Changing a nanobody against an archaeal ArsR-type helix-turn-helix protein

The target is an HTH arsR-type domain-containing protein from Archaea, and the sequence used here may be just one domain of it.

Target sequence: MAIIGSAKKELLEAIGREPSHGYELSERVGISKSSVYDHLGDLFESDLVKFKKRGRRKVYELTDKGEKLLEALE

Starting binder, a 124-residue nanobody (VHH): QVQLQESGGGLVQAGGSLRLSCAASGRTSSIAFLGWFRQAPGKEREFVATVLISLDILVYADFVKGRFTLSRDNAKNMVYLQMNSLKPEDTAVYYCGALLGIENVGNAAYYDYWGQGTQVTVSS

Folding the sequences together gives this model.
Amino acid sequence: MAIIGSAKKELLEAIGREPSHGYELSERVGISKSSVYDHLGDLFESDLVKFKKRGRRKVYELTDKGEKLLEALE
Amino acid sequence: QVQLQESGGGLVQAGGSLRLSCAASGRTSSIAFLGWFRQAPGKEREFVATVLISLDILVYADFVKGRFTLSRDNAKNMVYLQMNSLKPEDTAVYYCGALLGIENVGNAAYYDYWGQGTQVTVSS
């Protein structure tokens, strides 16, 4: 039971394991799609994640700053 | 330039609960992580929990196992540590620490400011 207050960390970890769509992240982290997109927005604004469009969907990956943050959190 | 003040420590029976508070003042906009360490007699300061202030990313030590919850007041530079299911092994002085940069959060040597500590004693 380590989900409360750690959703952004779990999202960073999931994206760091592999580039991911927001839809996939909702299922993997176990929170609503709207919450995932809100968190991804915050992470993007902080330059911790970036994305590329593949068709109509965004594929998220970590920036160098995002990788450094995850290392600090270990 | 940053001052940290802990409160909320005390004596509690095993299985009980306690809530610690840490108030940060001064140049608080420079703080990246604000959180808690603890130190039992004869031991090194041990990481408990911290929060990345800008994004509310929470980090807990493995021994916490959901027994402790870190939270903060959005309008203030305060963090709280709710400690439940306390064990005698949790007996220690609890220190609030502030880390100004992105460094390993579990390493006390990187923390720039510390409070005076608050004693938590858990009786069996």

The site is mostly helical. It combines nonpolar target residues, including L69, A72 and L73, with charged ones, including K8, K9, D42, K68, E71 and the terminal E74. Numbering runs sequentially along each chain, not by an antibody scheme, and the binder's three variable loops are called CDR1, CDR2 and CDR3. All structures and binding outcomes here are computed, not measured. Each design modifies the running best, initially the starting nanobody, and is compared with it.

Design 1. V59L+N104F changes two binder loops. V59 in CDR2 rests against target L73, while N104 in CDR3 only grazes target E71, A72 and E74. Our model suggests that the pair severely hinders recognition of the target, and it is dropped. No reliable bound arrangement emerges, so there are no new contacts to interpret, and this design alone cannot divide the blame.

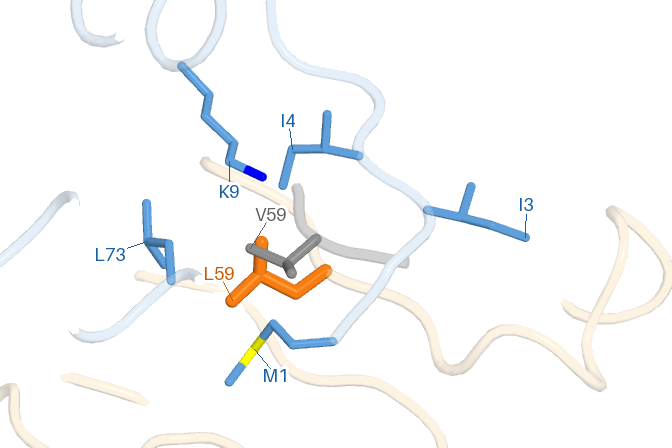
Binder change V59L, with the old side chain in gray, the new one in orange, and target M1, I3, I4, K9 and L73 in blue. These views use one predicted model apiece and draw its polar contacts as dashes; the description keeps to bonds found in a majority of the models.

Design 2. N104K replaces the same asparagine at the edge of target E71, A72 and E74. When it is introduced, the predicted complex is tighter, and this becomes the running best. K104 makes a hydrogen bond to the backbone of target E71 and a salt bridge with E74. Lysine's reach and positive charge probably suit this acidic end of the target.

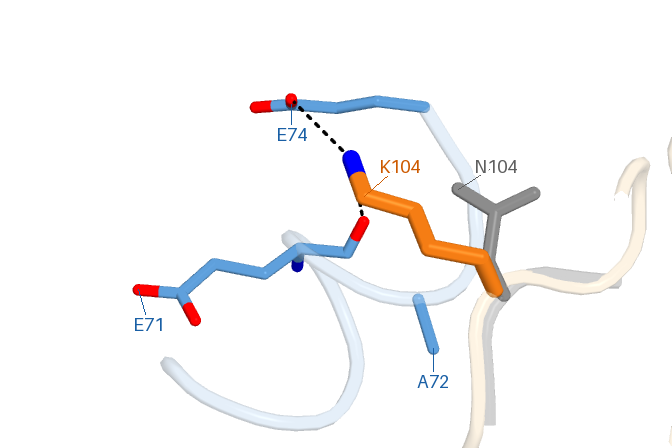
Binder change N104K beside target E71, A72 and E74.

Design 3. E103L+V105Q alters CDR3, where E103 brushes target A72, and V105 lies against target L73 while forming a backbone-to-backbone hydrogen bond with A72. This variant of the running best is predicted to be a far weaker binder and is discarded. The model cannot place it with confidence. A polar glutamine may sit poorly against leucine, though the effect of E103L cannot be separated out.

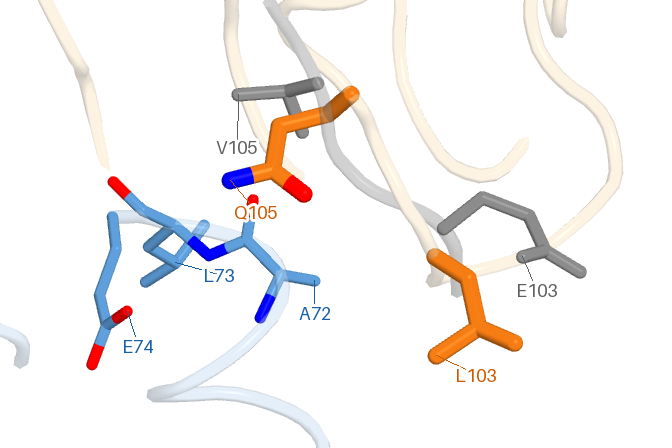
Binder changes E103L+V105Q, overlaid on the earlier design's pose, with target A72, L73 and E74.

Design 4. L55Y+I57T alters CDR2, where L55 contacts target K8, D42 and S46, and I57 leans on target K8 and K9. Upon these changes, the complex is expected to form much less readily, so neither is kept. No dependable structure of the complex results. Lysine's long hydrocarbon stem offers a surface for nonpolar packing, which a bulkier tyrosine or a smaller, polar threonine might disturb.

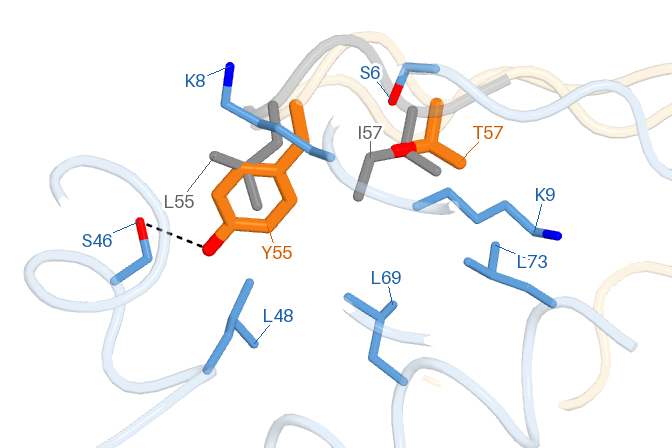
Binder changes L55Y+I57T among target residues including K8, K9, S46 and L48.

Design 5. V59W+I102V enlarges one binder side chain and trims another. In the running best, V59 touches target K9 and L73, and I102 in CDR3 sits against target K68 and L69. The model reports impaired binding, and the running best stands. W59 keeps K9 but loses L73, while V102 only skims K68, L69 and A72. Either loss of packing could account for the decline.

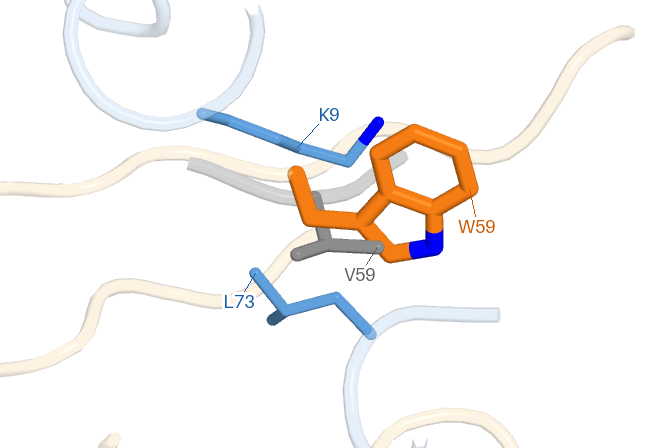
Binder change V59W with target K9 and L73.

Design 6. V59L, now alone, lengthens the valine that meets target K9 and L73. Following this change, predicted binding is reduced, so valine stays. L59 retains both contacts and adds target I3. Binder F47 gains contact with target M1 and I3, and binder L58 forms a backbone hydrogen bond with target S6, but binder I57 loses its packing against K9. The larger residue may shift the interface unfavorably, a reminder that added contacts need not help.

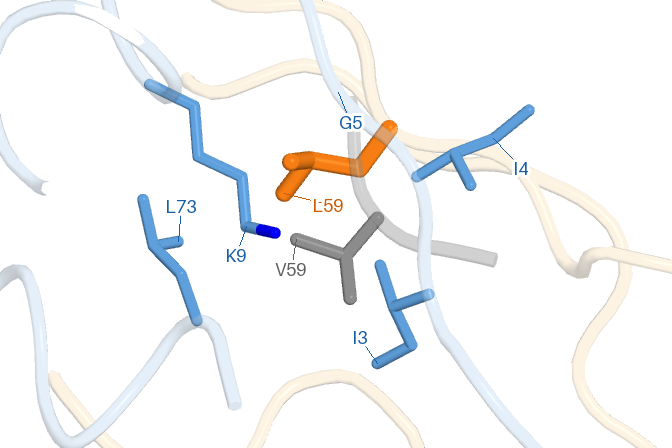
Binder change V59L with target I3, I4, G5, K9 and L73.

Design 7. D56G+E103K replaces two acidic binder residues: D56 in CDR2, which grazes target I4 and G5, and E103, which grazes target A72. Our model suggests that the pair enhances recognition, and both changes are carried forward. G56 only brushes G5 and K103 only brushes A72, so contacts do not explain the gain. A more positive charge near target E71 and E74, or glycine's backbone freedom, might contribute, but neither change is tested alone.

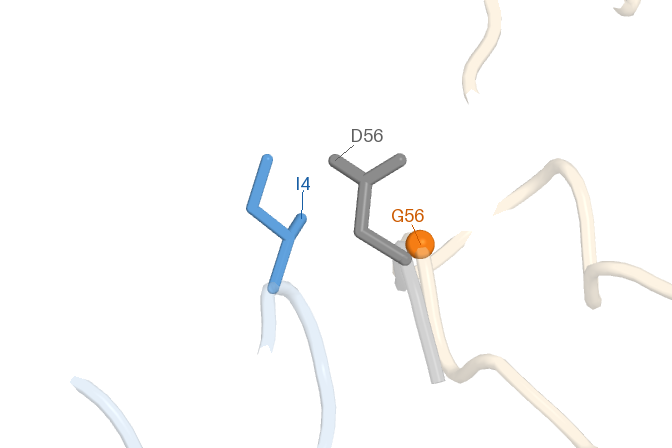
Binder change D56G near target I4.

Design 8. K103M+K104T replaces neighboring binder lysines. K103 lightly touches target A72, and K104 is hydrogen-bonded to the backbone of target E71. When the pair is introduced, the modelled complex is weaker, so both lysines remain. M103 and T104 each make only glancing contact with A72. The lost hydrogen bond is a plausible cause, as is the loss of positive charge beside an acidic patch.

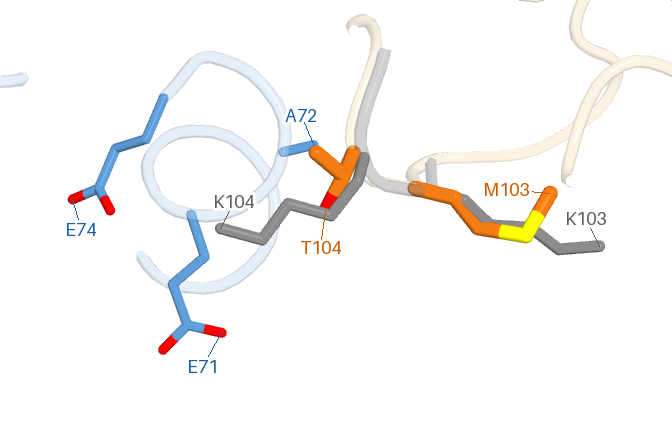
Binder changes K103M+K104T with target E71, A72 and E74.

Design 9. K104G+V105A shortens two CDR3 residues. K104 bonds to the backbone of target E71, while V105 bonds to that of A72 and presses against L73. This variant is computed to be a weaker binder than the running best and is set aside. G104 merely skims A72, and A105 keeps its backbone bond but gives up L73, which binder I57 now contacts. That new contact apparently cannot make up for what the two side chains supply.

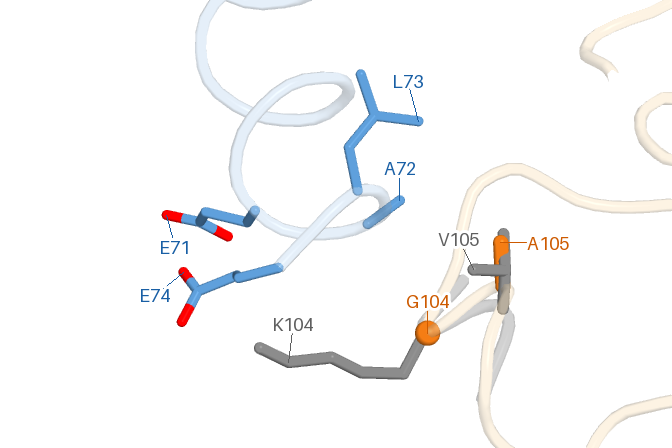
Binder changes K104G+V105A with target E71, A72, L73 and E74.

Design 10. V105F puts an aromatic ring in place of the valine that touches target L73 and pairs with the backbone of A72. Upon this change, the complex is predicted to form far less readily, and valine is retained. The model finds no convincing placement for the binder. With the two backbones held so close, there is probably too little room for phenylalanine.

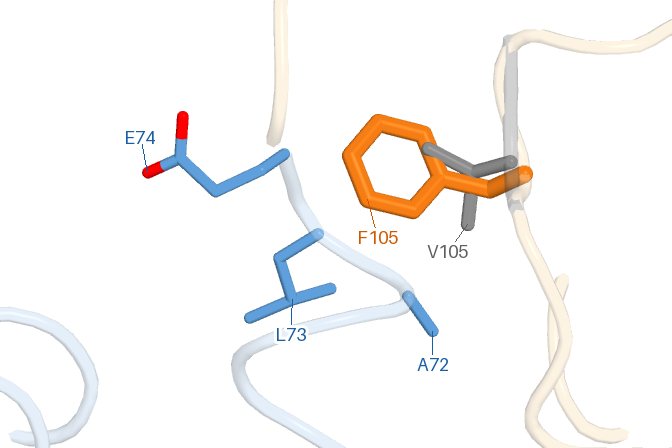
Binder change V105F, overlaid on the earlier design's pose, with target A72, L73 and E74.

Design 11. G106K adds a side chain at a CDR3 position with no consistent target contact. The model reports improved binding, making this the running best. K106 lies against target E74. The added packing likely helps, and the opposite charges may too, although no salt bridge is seen.

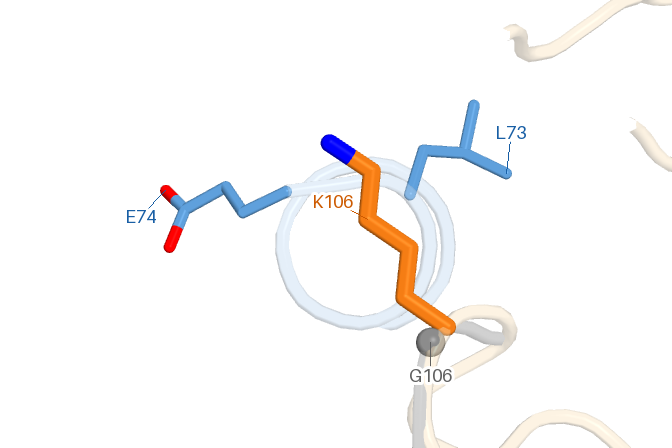
Binder change G106K with target L73 and E74.

Design 12. L55T puts a small polar residue where binder L55 meets target K8, D42 and S46. Following this change, computed binding is reduced, so leucine stays. T55 makes a backbone hydrogen bond to K8, but the packing is gone. Threonine is probably too short to cover the surface that leucine spans.

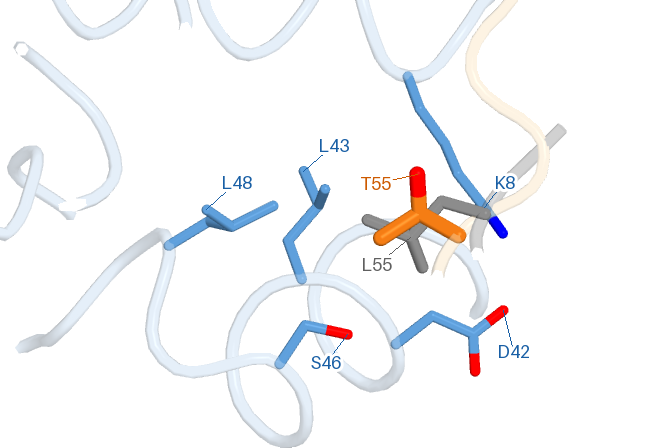
Binder change L55T with target K8, D42, L43, S46 and L48.

Design 13. A32L+I53L changes binder residues in CDR1 and CDR2, neither in steady contact with the target. Our model suggests that the pair enhances recognition, and it joins the running best. The new leucines also lack steady contacts, but binder F33 now reaches target L69, and binder I102 gains target K65 and regains K68. One or both changes may act indirectly, by adjusting how the loops sit.

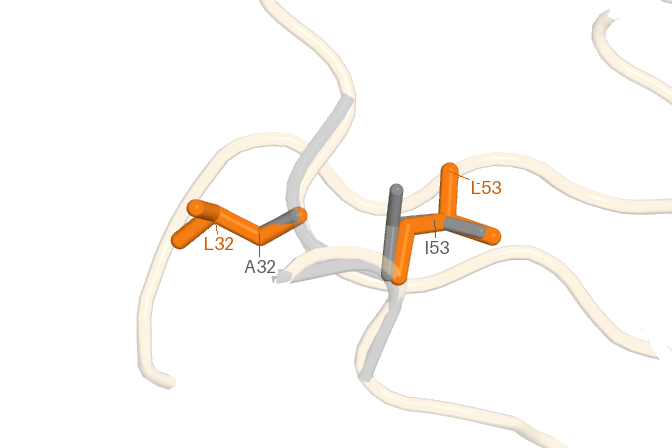
Binder changes A32L+I53L, with no target residue close enough to be drawn.

Design 14. L58F enlarges a CDR2 residue that lightly brushes target I3, G5 and K9. When it is introduced, the predicted complex is about as tight as before, and the change is not adopted. F58 only grazes G5, suggesting that this side chain contributes little to the interface.

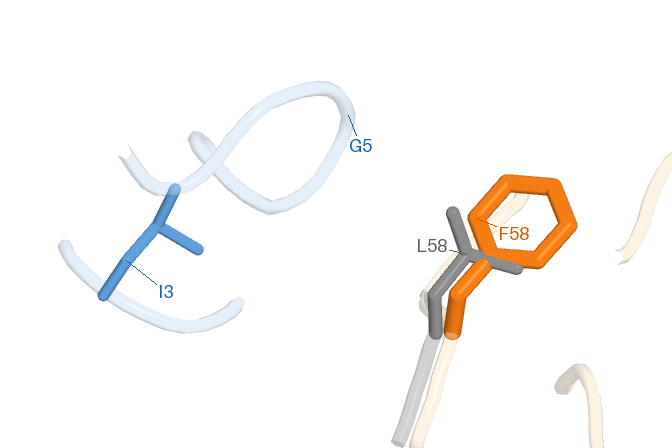
Binder change L58F near target I3 and G5.

Design 15. L34T alters a CDR1 residue with no lasting target contact. This variant is expected to bind about as effectively as the running best, which stays in place. T34 makes no lasting contact either, which probably explains the indifference.

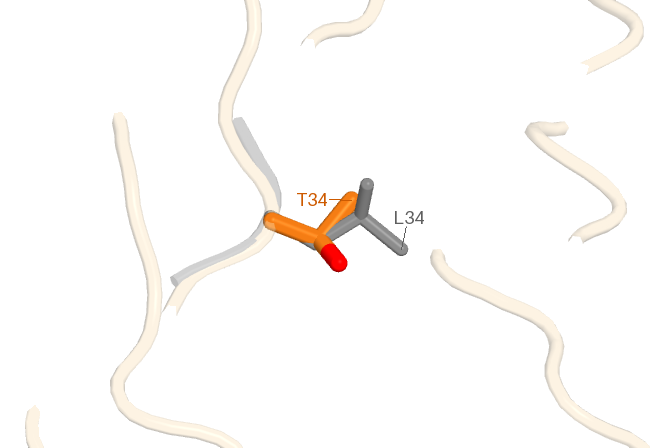
Binder change L34T, with no target residue near enough to show.

Design 16. A108P+A109G replaces two CDR3 alanines that do not steadily touch the target. Following these changes, predicted binding is essentially unaltered, and they are not carried forward. Neither new residue engages the target. Proline restricts a backbone and glycine loosens it, so this stretch seems fairly tolerant.

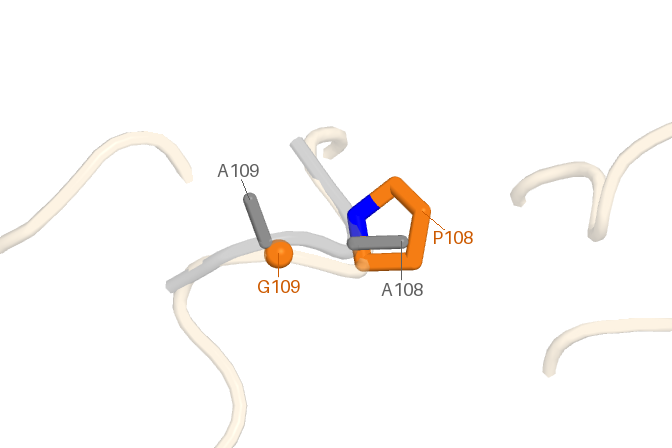
Binder changes A108P+A109G, with no target residue close enough to appear.

The overall best is design 13, which carries A32L+I53L+D56G+E103K+N104K+G106K. It is predicted to bind far better than the starting nanobody, and its interface is modelled with confidence.

Final sequence: QVQLQESGGGLVQAGGSLRLSCAASGRTSSILFLGWFRQAPGKEREFVATVLLSLGILVYADFVKGRFTLSRDNAKNMVYLQMNSLKPEDTAVYYCGALLGIKKVKNAAYYDYWGQGTQVTVSS

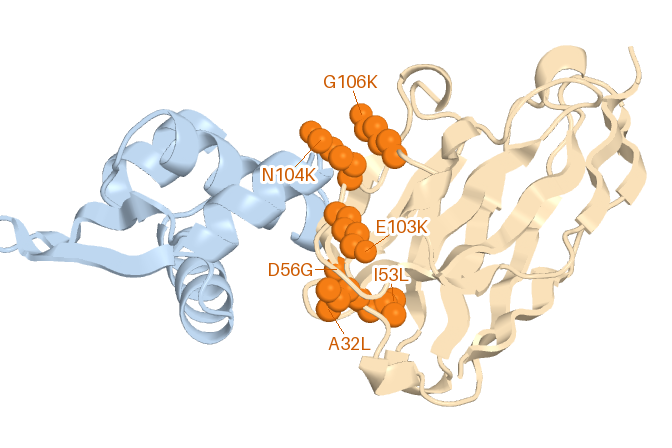
The whole final complex, with the target in pale blue, the binder in pale orange, and side chains that differ from the start as orange spheres.

The predictions favor a binder with a closely fitted nonpolar center. Binder F33 covers target L69 and L73, L52 meets L69, V59 meets L73, and I102 lies along K65, K68 and L69. Binder V105 rests on target A72 and L73 and bonds to the backbone of A72. Nearby, the aliphatic binder residues L55 and I57 lie against target K8, with L55 also reaching D42 and I57 reaching K9. Single changes support keeping valine at 59 and 105 and leucine at 55. The evidence for isoleucine at 57 and 102 comes only from paired changes, and F33 and L52 are untested.

At the target's acidic end, the predictions favor long, positive side chains: binder K104 for the backbone of target E71, and binder K106 for target E74. They also favor D56G+E103K and A32L+I53L, each as a pair and with little or no direct contact. They disfavor larger residues at binder position 59, an aromatic ring at 105, a short polar residue at 55, and the paired changes that remove K104. The changes tried at 34, 58, 108 and 109 offer no predicted advantage.